The target is a RimJ/RimL family protein N-acetyltransferase from Synergistales.

Target sequence: MAENRHGLRIAENTPLDTAVLERMIADPEDLYLVWPLAEFPFSHEQWRCELDPATGARSFLVYGEEECPVGHGALAPVRGDRDSVMVRFLYITPELRSRGAGRESLSLLERCAKETMGARRLVLKVRTYNERAMNCYGKFGFREYSREDTLVMMEKEIL

Starting minibinder sequence: MDDFDFEEFLRVTTPEEFHRAYREYLRYLRRNGLYETVSPEDFEAIRELYRRLMGDEEISFID

Predicted structure:
């Protein structure tokens, strides 16, 4: 019997483990959708630089019932805007997609951003042709506030 | 063995064309076991095309 709720939790990926990201985001198309300029094969140096905690970036692994993670998300400060935290590199494994796992993961990340980073707002960028992500973000409560061609900037106030 | 016209891919002119063609390229590489054979020069050409059509991605995306 399938369950619609997954009971997910997040754990900060510290010290940063890029090997787990490589194993989880193995599909080249998924890697591209997560980060269009990501090198392939997966470049550990590129990801270490981009998620370097010295920049304030924080990597989180998403877990369900199994020991292996089922997703990832990152939180980063926004230069010049102390109230905002950016969500980056959101990923859910194919097995859990379109079943609310993305929204559940966003809820966990939002709570973390509020409680540990003082965030009053989440922001993100998404391409219009990433229909799964667009739908997920909209249902979670993100609203578009700017657009540049196919790149949409979205925000959600954290109450 | 199917073929992919890499030079034609590099001539796309819109973000939507890039998105479609690049996914086809990645599927082609996977189907043919070529994913790990892409040269740094080919990847840099793809990255430069992406930047021209889509812009750079930086941590300050809302500036």
């Amino acid at each position: 019997m399938a369950e619609n709720r997954h009971g997910l939790r997040i754990a900060e990926n510290t010290p940063l483990d890029t090997a787990v990201l490589e194993r989880m985001i193995a599909d080249p198309e998924d890697l591209y959708l997560v980060w269009p300029l990501a090198e392939f094969p997966f470049s550990h140096e590129q990801w270490r630089c981009e998620l370097d905690p010295a920049t304030g970036a924080r990597s989180f692994l998403v877990y369900g019932e199994e020991e292996c993670p089922v997703g990832h998300g990152a939180l980063a400060p926004v230069r010049g805007d102390r109230d905002s935290v950016m969500v980056r590199f959101l990923y859910i494994t194919p097995e859990l997609r379109s079943r609310g796992a993305g929204r559940e993961s966003l809820s966990l990340l939002e709570r973390c951003a509020k409680e540990t980073m003082g965030a009053r707002r989440l922001v993100l960028k998404v391409r219009t042709y990433n229909e799964r992500a667009m739908n997920c973000y909209g249902k979670f409560g993100f609203r578009e506030y700017s657009r540049e061609d196919t790149l949409v900037m979205m925000e959600k106030e954290i109450l | 063995m199917d073929d992919f016209d890499f030079e034609e891919f590099l001539r796309v002119t819109t973000p939507e064309e890039f998105h479609r063609a690049y996914r086809e390229y990645l599927r082609y590489l996977r189907r043919n076991g070529l994913y790990e054979t892409v040269s740094p020069e080919d990847f840099e050409a793809i990255r430069e095309l992406y930047r021209r059509l889509m812009g750079d991605e930086e941590i300050s995306f809302i500036d």

All structures and effects on binding described here are computed predictions, not laboratory measurements.

The first design changes the binder by p.Tyr50Phe + p.Glu57Lys + p.Asp63Glu. Tyr50, in helix 3, rests on target Pro36 and Leu37, while loop residues Glu57 and Asp63 only graze the target. The modelled interaction gets weaker, so the starting sequence remains the incumbent, the best design so far and the basis for the next. The pose shifts, Phe50 keeps the same partners, Lys57 forms a salt bridge with target Glu148, and Glu63 makes a backbone hydrogen bond with target Arg79. These added contacts do not explain the loss.

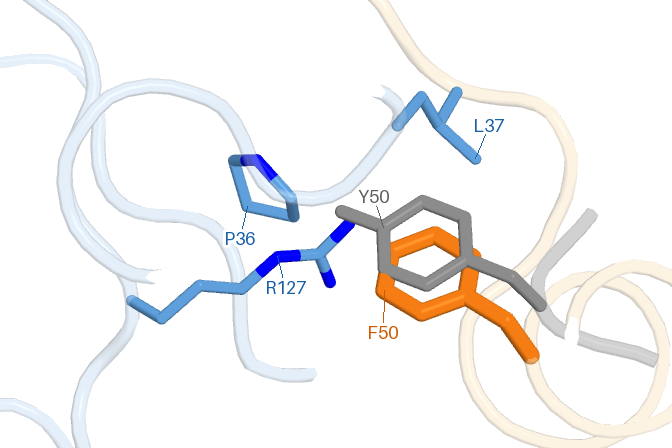
Binder p.Tyr50Phe, with the old side chain in gray, the new one in orange, and target Pro36, Leu37 and Arg127 in blue. The close-ups each come from a single predicted structure, whose polar contacts are dashed; a bond that most other predictions lack is treated as absent in the text.

In p.Glu16Asp + p.Glu57Gln + p.Phe61Leu, the original Glu16 of helix 2 lies near the like-charged target Asp149, Glu57 is peripheral, and loop residue Phe61 has no stable partner. The combination is expected to reduce affinity and is dropped. The new residues make faint contact at most, and binder Glu36 leaves target Pro41, but no single cause stands out.

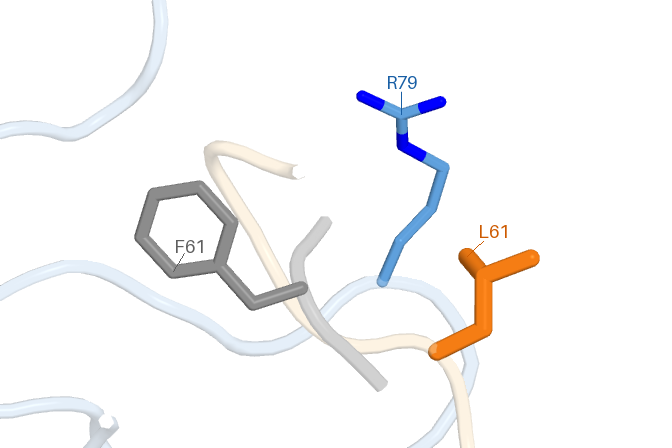
Binder p.Phe61Leu near target Arg79, with the old binder superimposed on the new pose.

The changes p.Phe18Tyr + p.Tyr35Phe + p.Arg47Met affect three segments of the binder. Phe18 in helix 2 brushes target Tyr32, loop residue Tyr35 lies against target Pro28 and Phe40, and Arg47 in helix 3 touches target Leu37 and pairs with target Glu39. Predicted affinity is about unchanged, and the incumbent stays. In a shifted pose, all three replacements keep the nonpolar contacts, which suggests that the lost salt bridge to Glu39 is dispensable.

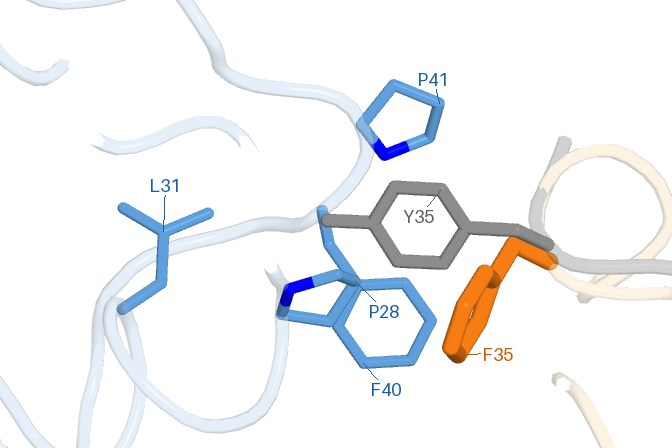
Binder p.Tyr35Phe with target Pro28, Leu31, Phe40 and Pro41.

The single change p.Phe61Glu puts a charge at a binder loop position that lacks a lasting contact. The modelled interaction holds level, and the change is not kept. Glu61 only skims target Lys125, probably too loosely for their opposite charges to matter.

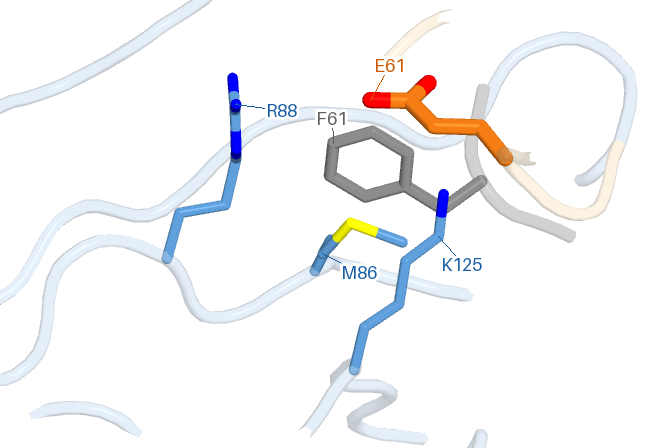
Binder p.Phe61Glu with target Met86, Arg88 and Lys125.

With p.His19Met, the binder exchanges a helix 2 histidine that hydrogen-bonds to target Tyr32 and sits against both that ring and target Tyr129. This is expected to reduce affinity sharply, and the incumbent stands. No reliable binding arrangement is predicted. Methionine has neither the ring nor the hydrogen-bonding nitrogens of histidine, so an anchor is probably lost.

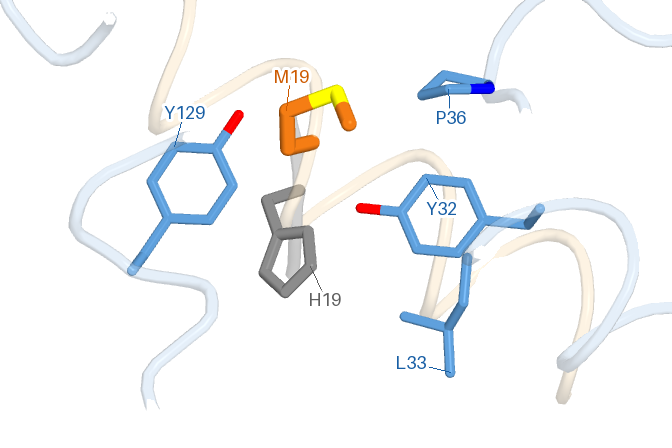
Binder p.His19Met with target Tyr32, Leu33, Pro36 and Tyr129.

The change p.Tyr25Trp enlarges a binder helix 2 residue that has no consistent contact with the target. Little effect on affinity is expected, and it is not adopted. Trp25 reaches target Phe40, but binder Leu26 and Arg27 lose their packing against target Tyr32 and Glu29, respectively. Gain and losses may cancel.

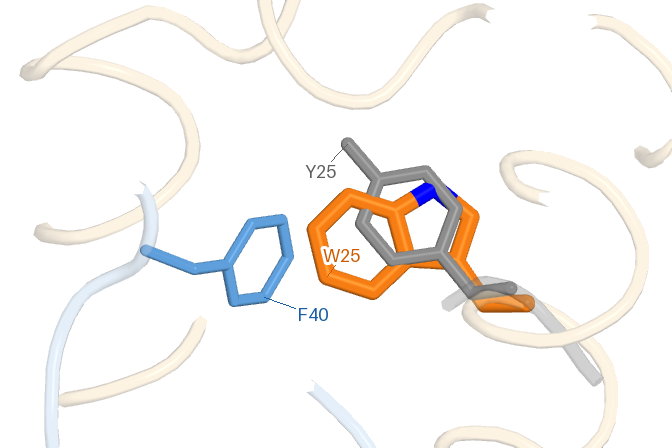
Binder p.Tyr25Trp beside target Phe40.

Next, p.Leu26Ser alters a binder helix 2 residue nestled among target Pro28, Glu29, Tyr32 and Phe40. The modelled interaction gets much weaker, so leucine is retained. The binder can no longer be placed with confidence, plausibly because a small polar serine cannot fill this largely nonpolar patch.

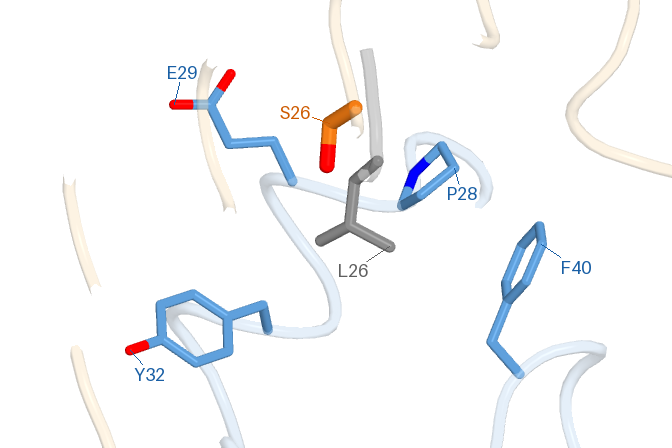
Binder p.Leu26Ser with target Pro28, Glu29, Tyr32 and Phe40.

One helical turn away, p.Arg23Asn replaces a binder arginine that forms a salt bridge with target Glu29 and leans on target Tyr32. A large reduction in affinity is expected, and the design is set aside. The prediction yields no dependable pose. Asparagine is neutral and likely too short to serve both partners.

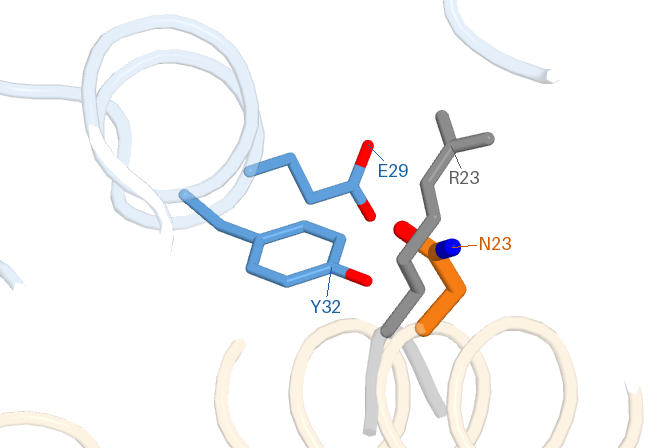
Binder p.Arg23Asn with target Glu29 and Tyr32.

The change p.Tyr35Ser removes the ring with which this binder loop residue covers target Pro28 and Phe40. The modelled interaction is about as strong as before, leaving the incumbent in place. Ser35 still touches Phe40, while binder Arg30 loses its salt bridge to target Glu29. Neither the ring nor that bridge appears essential.

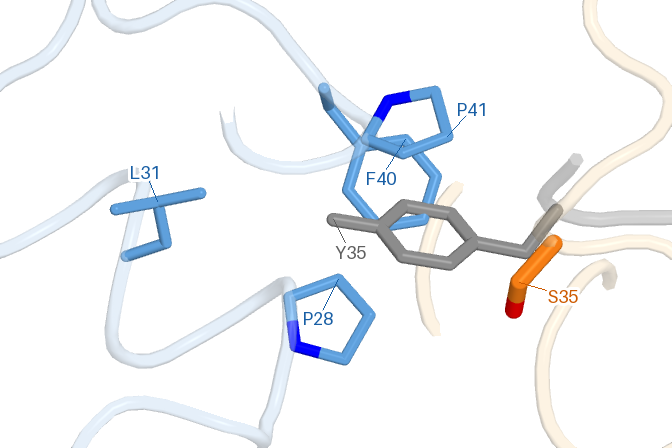
Binder p.Tyr35Ser with target Pro28, Leu31, Phe40 and Pro41.

In p.Pro15His, the affected proline lies early in binder helix 2, in light contact with target Tyr129, Asp149 and Thr150. The modelled interaction gets weaker, and proline stays. His15 packs against and hydrogen-bonds to both Asp149 and Thr150, while binder Glu36 loses target Pro41. The new bonds do not account for the result; proline's rigidity may help at the start of the helix.

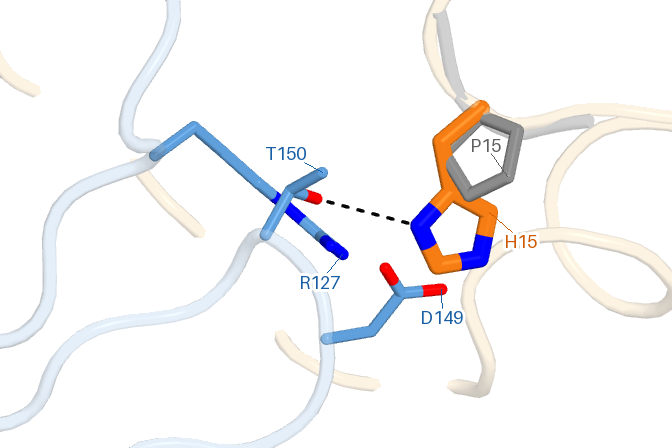
Binder p.Pro15His with target Arg127, Asp149 and Thr150.

The design p.Phe18Trp + p.Leu26Thr + p.Glu36Lys alters the binder's marginal Phe18 contact with target Tyr32, the leucine seated in the neighboring patch, and the loop glutamate on target Pro41. Together they are expected to reduce affinity greatly, and none is kept. No trustworthy pose emerges. Losing Leu26 is a likely contributor, given the serine result, although the other changes may share the blame.

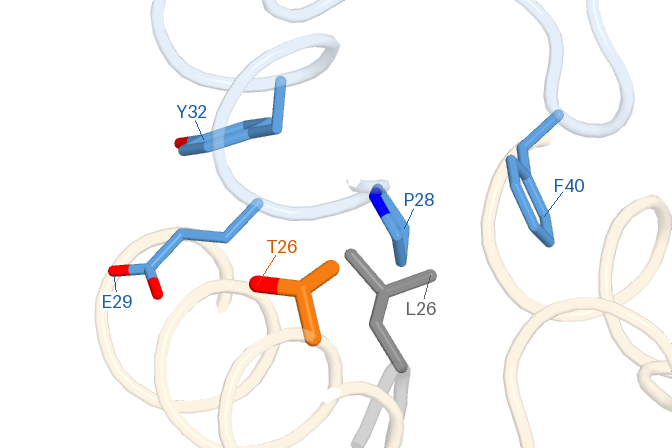
Binder p.Leu26Thr with target Pro28, Glu29, Tyr32 and Phe40.

In binder helix 3, p.Phe43Gln substitutes an amide for a ring that lies on target Glu39 and Phe40. The modelled interaction gets much stronger, and this design becomes the incumbent. Gln43 still packs against Phe40 and now hydrogen-bonds to its backbone. Binder Pro15 settles onto target Thr150, whereas binder Leu26 leaves Phe40 and binder Arg30 loses its bridge to target Glu29. The likely benefit is that glutamine satisfies a polar backbone group in the target loop, which phenylalanine cannot do.

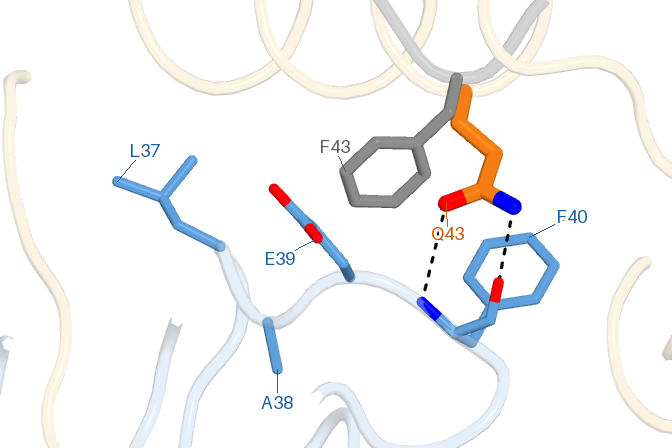
Binder p.Phe43Gln with target Leu37, Ala38, Glu39 and Phe40.

On this Gln43 background, p.Arg23Ile + p.Arg27Phe + p.Arg51Asn replaces two helix 2 arginines paired with target Glu29 and a helix 3 arginine that grazes target Leu37. The set is expected to reduce affinity substantially and is discarded. Ile23 packs against target Glu29 and Tyr32, Phe27 hardly reaches Glu29, and Asn51 remains marginal. Binder Pro15 and Met54 also lose target Thr150 and Tyr129, respectively. Nonpolar contact probably cannot replace the two salt bridges, though the changes are not separated here.

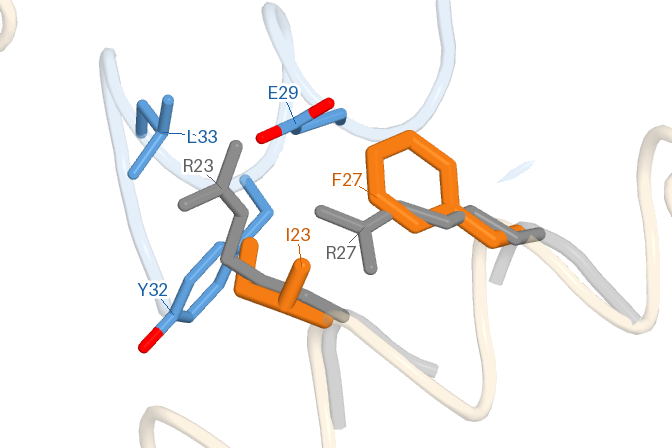
Binder p.Arg23Ile + p.Arg27Phe with target Glu29, Tyr32 and Leu33.

The change p.His19Met recurs in the new incumbent, where His19 still contacts target Tyr32 and Tyr129. Again the modelled interaction gets much weaker, and histidine is retained. This time a pose is predicted: Met19 touches both tyrosines without the hydrogen bond, while binder Arg23 and Met54 lose their packing against target Tyr32 and Arg127, respectively. Histidine's bond or flat shape may therefore help align the surrounding interface.

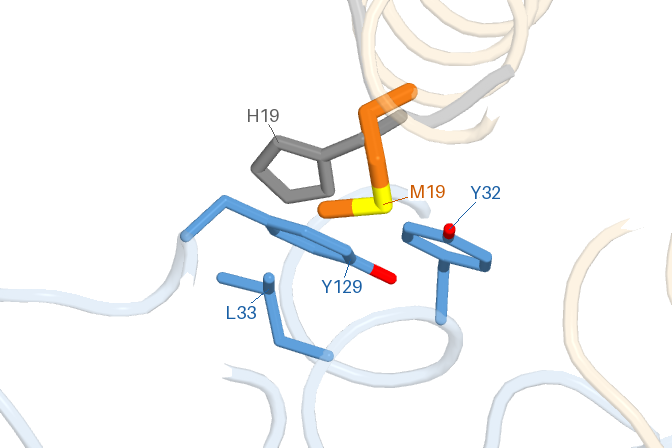
Binder p.His19Met with target Tyr32, Leu33 and Tyr129.

With p.Glu58Ser, the binder shortens a loop residue that lightly touches target Trp35, Pro36, Val126 and Leu151. Expected affinity stays about the same, and the incumbent is unchanged. Ser58 has no persistent partner, suggesting that those glancing contacts contribute little.

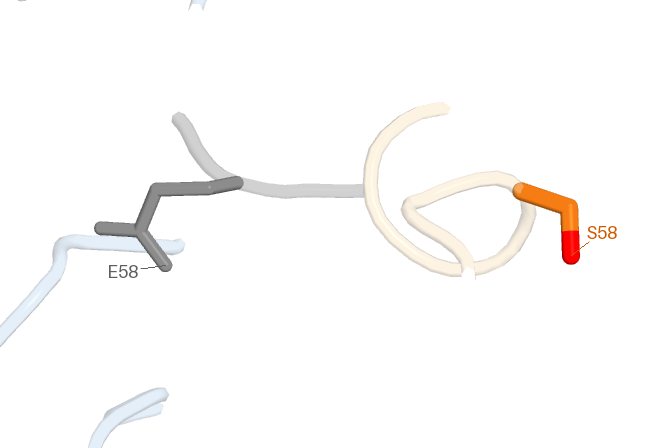
Binder p.Glu58Ser, with the old binder superimposed on the new pose and no target residue close enough to draw.

The design p.Arg23His + p.Asp56Asn + p.Glu58Leu changes the arginine that engages target Glu29 and Tyr32, along with two loop acids, Asp56 just touching target Leu37 and the similarly peripheral Glu58. The modelled interaction gets far weaker, so all three changes are dropped. The pose shifts, and His23 hydrogen-bonds to Glu29 but lacks the salt bridge and the Tyr32 contact. Neither new loop residue holds a contact, although binder Arg30 regains Glu29 and binder Phe61 meets target Arg88. Loss of Arg23 is the likeliest cause, in line with its other replacements.

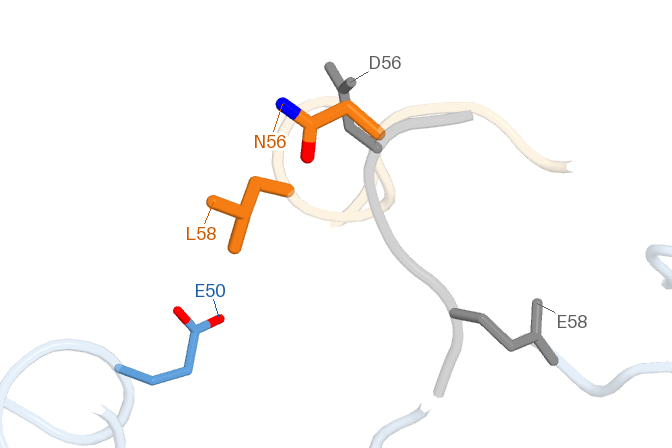
Binder p.Asp56Asn + p.Glu58Leu and target Glu50, with the old binder superimposed on the new pose.

In p.Tyr22Met + p.Arg47Phe + p.Glu58Ser, the incumbent's Tyr22 in helix 2 rests on target Tyr32, its Arg47 now packs only against target Leu37, and its Glu58 makes glancing contacts. The combination is expected to enhance affinity and becomes the incumbent. Met22 keeps Tyr32, Phe47 spreads across target Leu37, Ala38 and Glu39, and Ser58 has no stable contact. Because p.Glu58Ser alone is neutral, the gain probably involves the other two changes. The broader packing of Phe47 is a plausible reason, but no design isolates it.

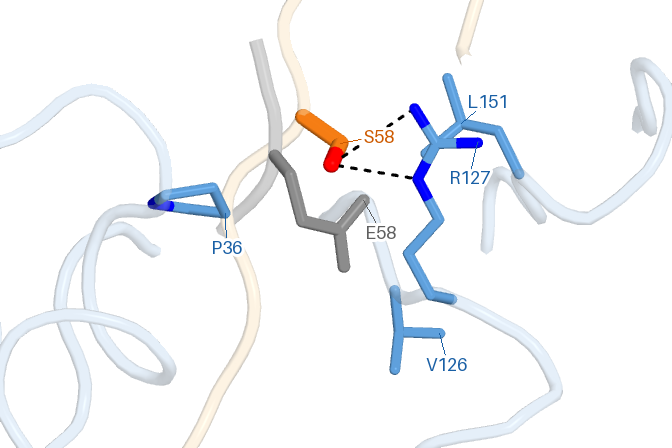
Binder p.Glu58Ser with target Pro36, Val126, Arg127 and Leu151.

The best design overall carries p.Tyr22Met + p.Phe43Gln + p.Arg47Phe + p.Glu58Ser. Its interface is confidently predicted, and its modelled interaction is much stronger than that of the starting binder.

Final sequence: MDDFDFEEFLRVTTPEEFHRAMREYLRYLRRNGLYETVSPEDQEAIFELYRRLMGDESISFID

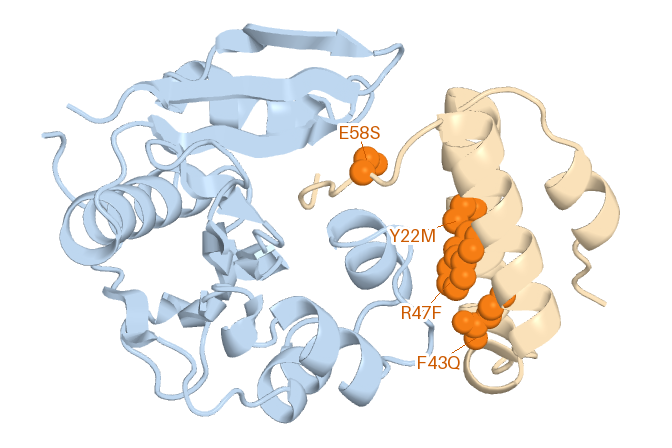
The whole final complex, with the target in pale blue, the binder in pale orange, and side chains that differ from the start as orange spheres.

The predictions favor a binder whose helix 2 grips the target around Glu29 and Tyr32. That calls for histidine at binder position 19 to hydrogen-bond to Tyr32, arginine at 23 to reach both residues, and a nonpolar side chain such as leucine at 26. Binder Arg27 and Arg30 add positive charge opposite the acidic patch of target Asp27 and Glu29. Along the target loop from Pro36 to Pro41, the clearest preference is for glutamine at binder position 43, bonded to the backbone of target Phe40. Binder Phe47 and Met22 are favored as part of a combination, while positions 25, 35, 58 and 61 tolerate the single changes tried.

The predictions argue against methionine at binder position 19, small polar residues at 26, and removing the positive charge at 23. They also caution against counting on extra polar contacts at the edges, since designs that add them at binder position 15, or at 57 and 63, are expected to bind more weakly.